Client: My target is an SCP2 domain-containing protein from Chloroflexota, possibly just one domain of it: MPPTIKELMTEVIKTAFVPEKAAGVDTVVQFKFTGSQASDWFVVIKDQTCECTEGLHASPRMTMTADSDDYIKIATGEMDATMAFMKGKVKVAGDMGVALSMGKYFKFGKES

My starting design is a 72-residue minibinder: PLRLYLAAGGFFEFFFDNPEVVEKYERLLELLRDGDDEAARREAEEIREELMEIAERYIEERERRYEEEERQ

Predicted complex (target, then binder):
């Protein structure tokens, strides 16, 4: 069974979060999904915690936009995340320094 | 299970591991705002090709790292 956007945003992102790398961080990233599971989610990283809430934040530092079906394909490995970004299926706007820093706060791969 | 980690932030990891991508991507966006300018379109195409090459190398290197970790 493929995951839903809600499962990806509420369960998976917390599993990938690395608190040790986020000391002193206070930032907000907005996720906007279109398509069949259209929804908006924002992630707050503060006090070495990561919390994701459905909705629109008033002042996010960065916004990621993607079709929900495409994002789920990325989540299941059917579509490579880097190639999806290069093909324009994932769009990033706002503070690109925050975009870069997000890779520091989350560990991706096969590590448990 | 493991493939779910890739979805949540795989493109953020790409930026972190390849910080030159950020500057190139920002330049690409600037050039695309210039619309019909032929020189801007040519430079944008060159940057897009450079970004694709970086992405392809990164994916290959990442796959090798995952394979090595599986063998341990």
């Amino acid at each position: 069974m493929p995951p839903t956007i809600k499962e990806l945003m509420t369960e998976v992102i917390k599993t990938a979060f690395v608190p040790e790398k986020a000391a002193g961080v206070d930032t907000v990233v907005q996720f906007k999904f279109t398509g069949s599971q259209a929804s908006d989610w924002f992630v707050v990283i503060k006090d070495q915690t990561c919390e994701c809430t459905e909705g629109l934040h008033a002042s996010p530092r960065m916004t990621m936009t993607a079709d929900s079906d495409d994002y789920i394909k990325i989540a299941t490995g059917e579509m490579d995340a880097t190639m999806a970004f290069m093909k324009g299926k994932v769009k990033v706007a706002g503070d690109m320094g925050v975009a870069l820093s997000m890779g520091k706060y989350f560990k991706f791969g096969k590590e448990s | 299970p493991l493939r779910l980690y890739l979805a949540a932030g795989g493109f953020f990891e790409f930026f972190f591991d390849n910080p030159e991508v950020v500057e190139k991507y920002e330049r690409l966006l600037e050039l695309l705002r210039d619309g019909d300018d032929e020189a801007a379109r040519r430079e944008a195409e060159e940057i897009r090709e450079e970004l694709m090459e970086i992405a392809e190398r990164y994916i290959e290197e990442r796959e090798r790292r995952y394979e090595e970790e599986e063998r341990q």

Where does it sit?

Consultant: On a largely hydrophobic site that includes target Y71, F85, M96 and F108. The binder's first helix supplies a run of phenylalanines, with the other two helices contributing alongside. All structures and binding changes here are computed, not measured.

Client: Does L2A/F14Y make this a better binder?

Consultant: No, a worse one, by prediction. Binder loop residue L2 only grazes target K110 and E111, while F14, in helix 1, rests against target T82. The variant has no reliable placement, so neither mutation can be singled out.

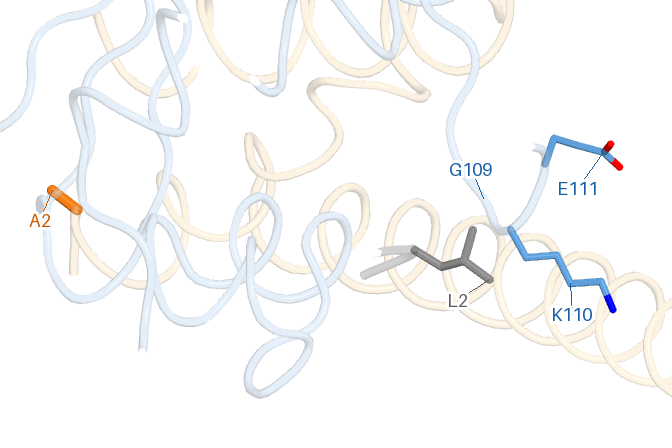
L2A laid onto the earlier pose near target G109, K110 and E111, with the old side chain gray, the new orange and the target blue. Dashes in these pictures mark polar contacts in a single prediction; some don't hold up in repeat predictions, and the text doesn't count them.

Client: My colleague thinks A7T/F12I binds more poorly than the baseline. Is that true?

Consultant: The prediction agrees, and the pose becomes uncertain. In the baseline, binder A7 makes a backbone hydrogen bond to target Y71, and F12 nestles against target M62, A99 and M102. Both replacements are beta-branched, which may suit helix 1 poorly.

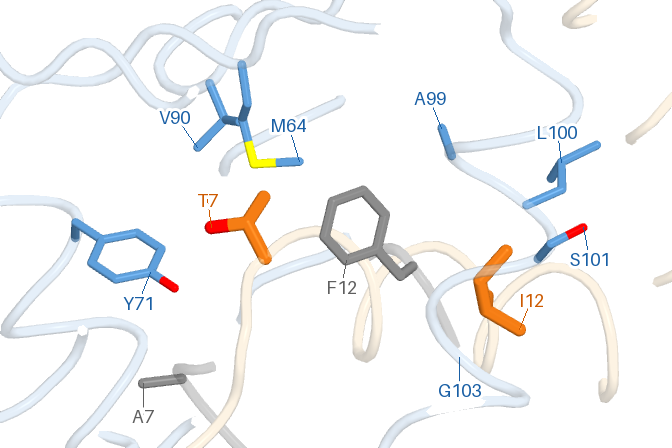
A7T/F12I with target M64, Y71, V90 and A99.

Client: Might E13M/R71Q be expected to bind more poorly?

Consultant: Yes, poorer binding is expected, with no dependable pose. Binder E13 lies against target F108, while binder R71, in helix 3, has no lasting contact. Those contacts don't explain the decline.

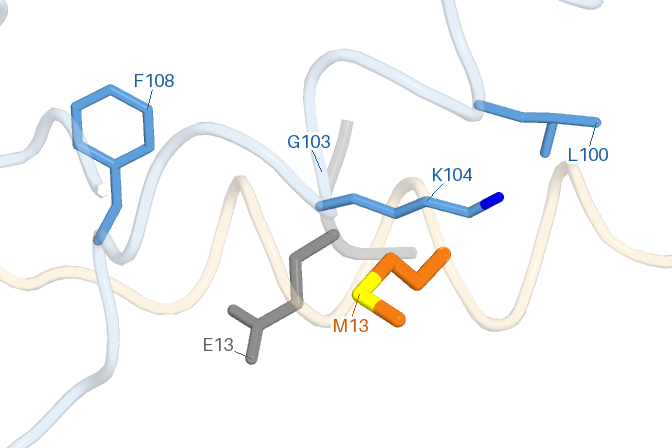
E13M with target G103, K104 and F108.

Client: Is L6N/G9L worth synthesizing for tighter binding?

Consultant: Likely so: it is predicted to bind better and becomes the baseline. Binder G9 merely brushes target F108, whereas leucine reaches target I13, F31, F106 and F108, plausibly filling an empty hydrophobic space. Binder position 6 makes only light contacts before and after, though its contribution can't be separated.

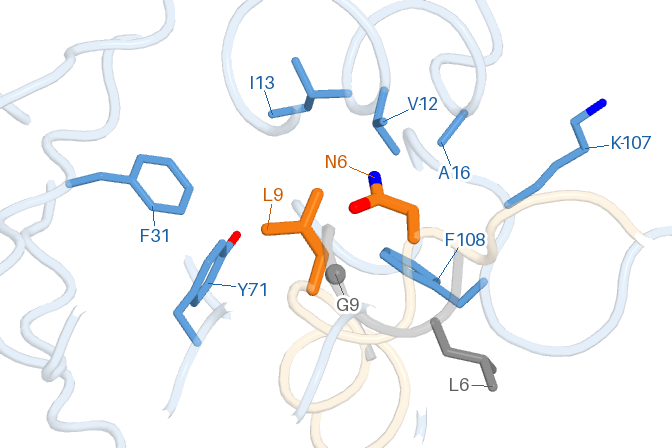
L6N/G9L with target I13, F31, K107 and F108.

Client: Does Y5Q/F16E improve the binder?

Consultant: No, predicted binding weakens. Binder position 5 touches the target only lightly either way. Binder F16 spans target G103 and K104, but glutamate keeps only G103. Losing the ring may outweigh new contacts from binder N6 and F14.

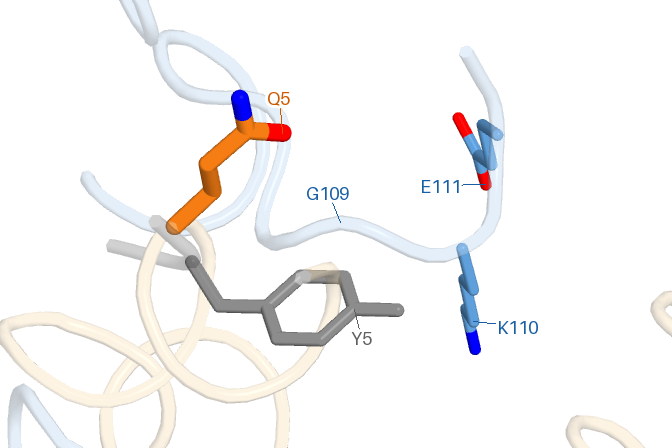
Y5Q with target G109, K110 and E111.

Client: Is my colleague right that L9E/F14R binds more poorly?

Consultant: Yes, far more poorly in the prediction, with no trustworthy pose. Binder L9 sits among hydrophobic target side chains, and F14 now meets target T82 and F85. Burying charges in such places is probably costly.

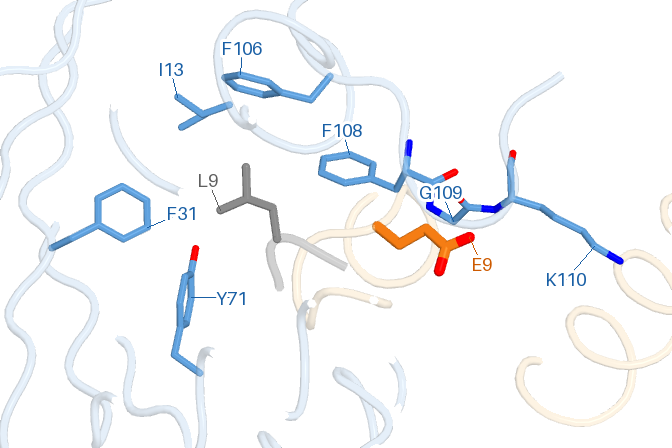
L9E laid onto the earlier pose near target I13, F31, F106 and F108.

Client: Would you expect L9M/F16Y to bind more poorly?

Consultant: No, predicted binding is similar, so the baseline stays. Binder M9 keeps target I13 and F108 but loses F31 and F106, while Y16 covers target G103 and K104 as phenylalanine does. Both mutations largely preserve the chemistry.

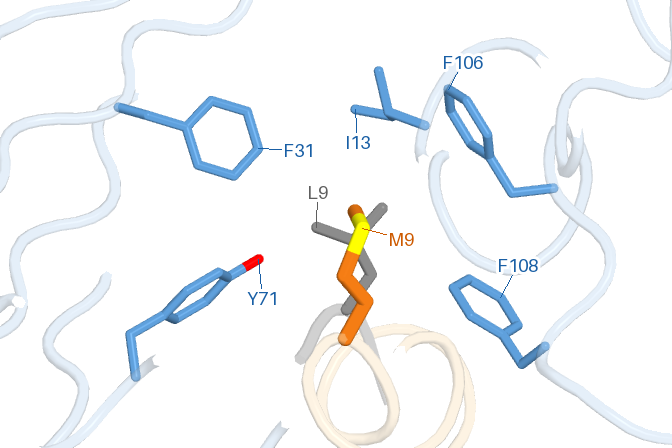
L9M with target I13, F31, F106 and F108.

Client: Should I synthesize F14S/I59H for tighter binding?

Consultant: No, it is predicted to bind far worse, and its placement is unresolved. Serine removes binder F14's ring from target T82 and F85. Binder I59, in helix 3, contacts target D80, T82 and M83, so both mutations probably strip hydrophobic cover from one patch.

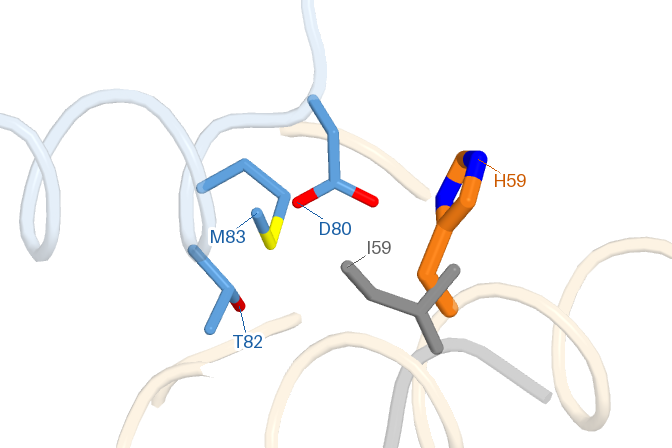
I59H with target D80, T82 and M83.

Client: Does Y25Q/E70A make a better binder?

Consultant: No, a much worse one computationally, without a settled pose. Binder Y25, in helix 2, lies against target F85 and M96, while E70 just skims target K110. The lost aromatic ring is the likelier cause.

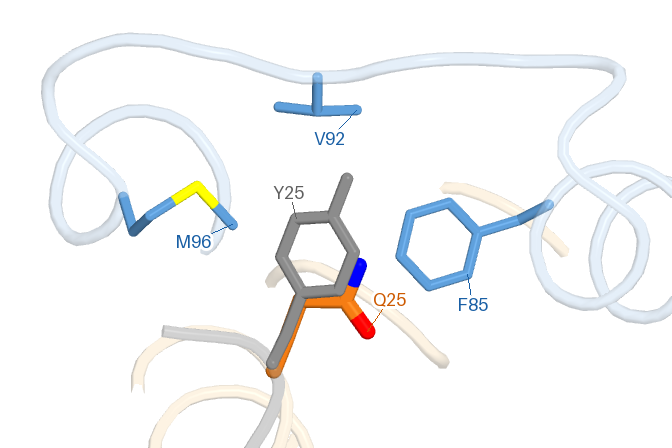
Y25Q laid onto the earlier pose near target F85, V92 and M96.

Client: My colleague suspects Y5F/L51M binds more poorly. Your opinion?

Consultant: It is predicted to bind more strongly and becomes the baseline. Binder position 5 trades glancing contacts for packing against target V12, I13 and A16. In helix 3, M51 adds target F85 to leucine's contact with M86. Either hydrophobic gain may help, although binder L9 loses target I13 and F108.

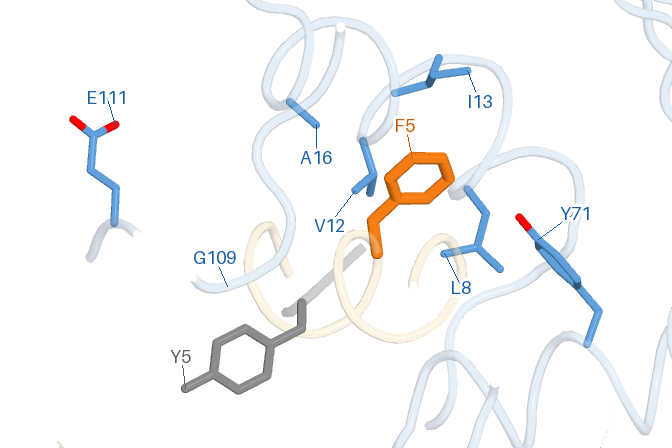
Y5F with target V12, I13 and A16.

Client: Might L9M/E13F bind more poorly?

Consultant: Yes, far poorer binding is expected, with no reliable pose. In the baseline, binder L9 meets target F106, and E13 meets target F108. Since M9 was tolerated in an earlier pairing, suspicion falls on the bulky F13.

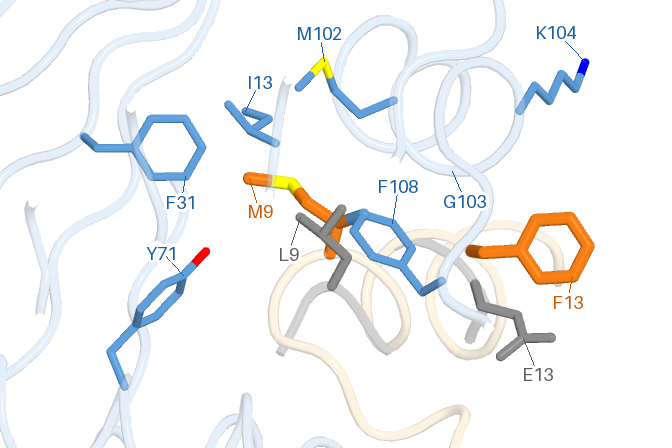
L9M/E13F with target I13, F31, G103 and F108.

Client: Is N6V/F12V worth making for tighter binding?

Consultant: No, predicted binding is far worse and the pose uncertain. Binder N6 now hydrogen-bonds to the backbone of target K107, which a valine side chain cannot do. Binder V12 is also probably too short to fill the space by target M62, A99 and M102.

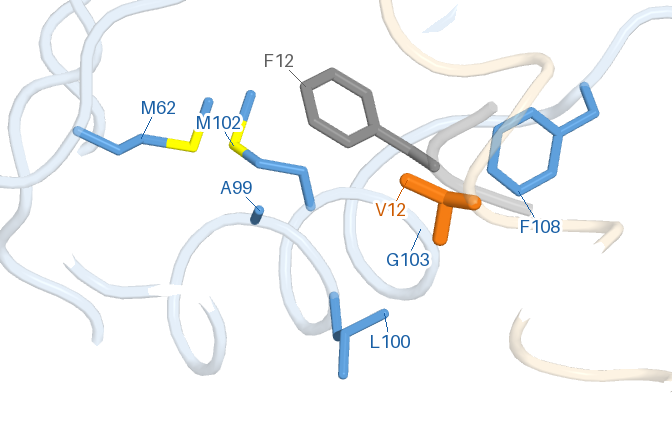
F12V with target M62, A99 and M102.

Client: Does L2R/F5P make the binder better?

Consultant: Yes, by prediction, and it becomes the baseline. Yet binder L2 contacts target A16, F5 contacts target V12, I13 and A16, and neither replacement holds a steady contact. The contacts don't explain the gain; proline may simply suit the start of helix 1.

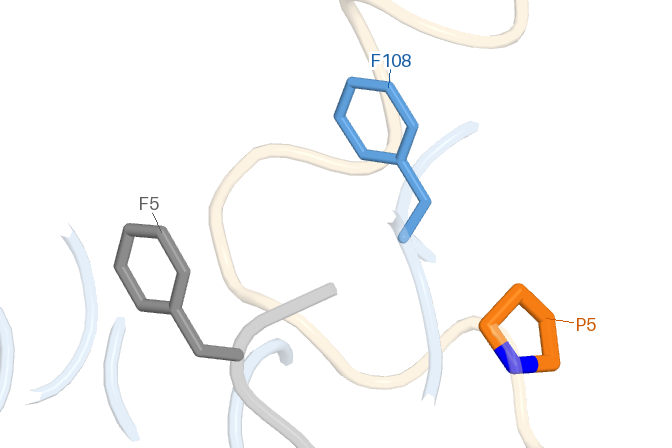
F5P near target F108, with the old binder laid onto the new pose.

Client: Is it true, as my colleague thinks, that F16Y/Y58H binds more poorly?

Consultant: No, it is modelled to bind more strongly and is carried forward. Binder Y16 keeps target G103 and K104 and adds L100. In helix 3, H58 settles against target T82, which tyrosine only grazed. F16Y made no net difference alongside L9M, so H58 may matter, but neither is isolated.

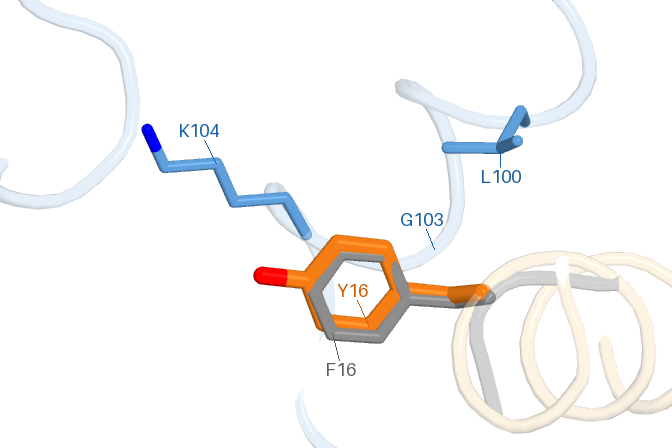
F16Y with target L100, G103 and K104.

Client: Might E13K/F15L be expected to bind more poorly?

Consultant: Yes, weaker binding is expected. Binder K13 still meets target F108, but with the charge reversed. Binder F15 reaches target F85, V92 and A99, whereas leucine keeps only F85, probably leaving that hydrophobic space underfilled.

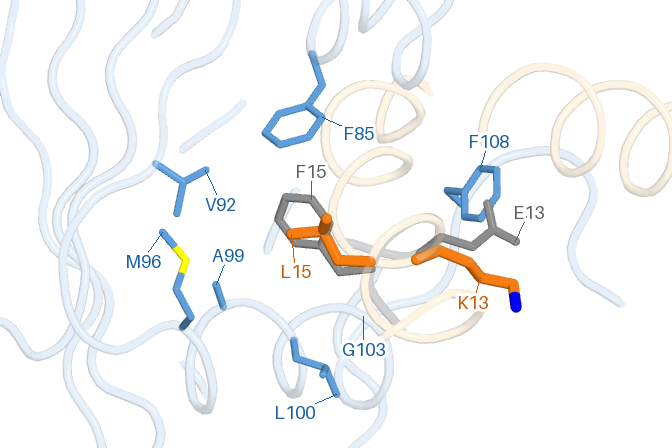
E13K/F15L with target F85, V92, A99 and F108.

Client: Is E13R/E69D worth synthesizing?

Consultant: No, it is predicted to bind worse. Binder R13 retains target F108. In helix 3, D69 loses glutamate's faint contacts with target G109 and K110, and binder Y66 loses G109. A positive charge may be unwelcome near this lysine-rich target segment.

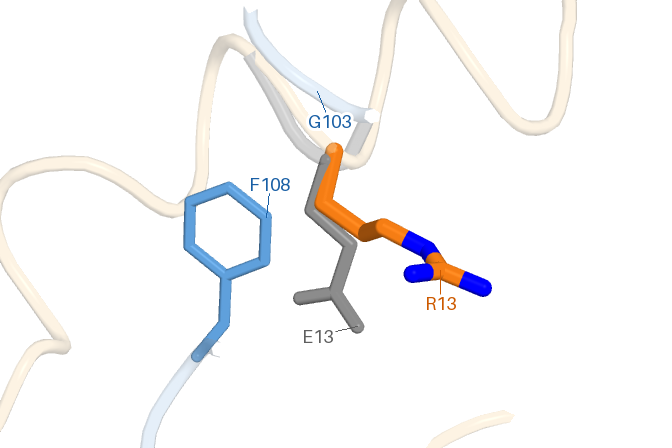
E13R with target G103 and F108.

Client: Does V22N/E26V give a better binder?

Consultant: No, a far worse one in the prediction. Both positions, in binder helix 2, still touch target M96, but N22 loses valine's contact with target L100, and binder L9 loses target F31. Polar asparagine probably suits this greasy surface badly.

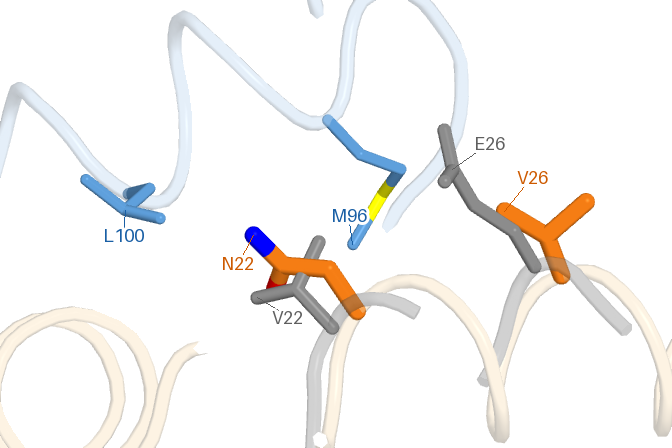
V22N/E26V with target M96 and L100.

Client: My colleague believes R2M/A8F binds more poorly. Do you agree?

Consultant: No, predicted binding is comparable, and the baseline stays. Binder position 2 loses a faint touch with target E111. Binder F8 keeps alanine's backbone hydrogen bond and packing at target Y71 and A75, adding L8, V12 and I13. The extra contact brings no evident net gain.

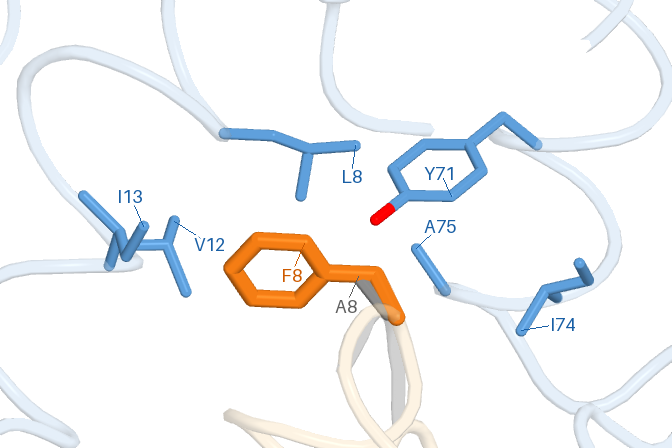
A8F with target L8, V12, I13, Y71 and A75.

Client: Might A7K/Y66F bind more poorly?

Consultant: Yes, poorer binding is expected. Binder K7 keeps alanine's contact with target A75 and adds a backbone hydrogen bond, but F66 loses tyrosine's contact with target G109. Binder L9 also loses target F106, and I59 loses target D80, suggesting a less favorable seating.

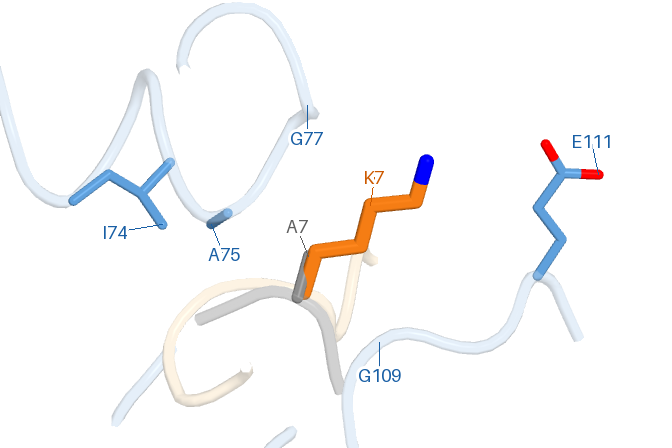
A7K with target I74, A75 and G77.

Client: Which design is best overall?

Consultant: The one carrying L2R/Y5P/L6N/G9L/F16Y/L51M/Y58H. It is predicted to bind far better than the start, with a confidently modelled interface: PRRLPNAALGFFEFFYDNPEVVEKYERLLELLRDGDDEAARREAEEIREEMMEIAERHIEERERRYEEEERQ

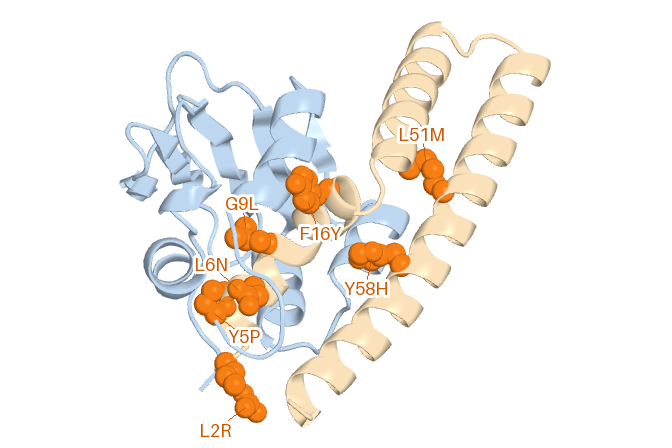
The final complex, target pale blue and binder pale orange, with side chains that differ from the start as orange spheres.

Client: So what does this target want?

Consultant: The predictions favor a hydrophobic first helix: binder L9 against target F31, F106 and F108, phenylalanines at 11, 12, 14 and 15, and an aromatic at 16. Binder V22 and Y25 cover the surface around target M96, while M51, M52, H58 and I59 cover the stretch from target T82 to M86. Polar anchors include binder N6 bonding to the target backbone and R62 forming a salt bridge with target D80.

They disfavor shrinking the rings at binder 12, 14, 15 and 25, placing charges at 9, 14 or 16, and making 22 polar. Every design replacing binder E13 also fares worse. Since mutations come in pairs, these preferences are inferences, and more contact alone doesn't guarantee better predicted binding.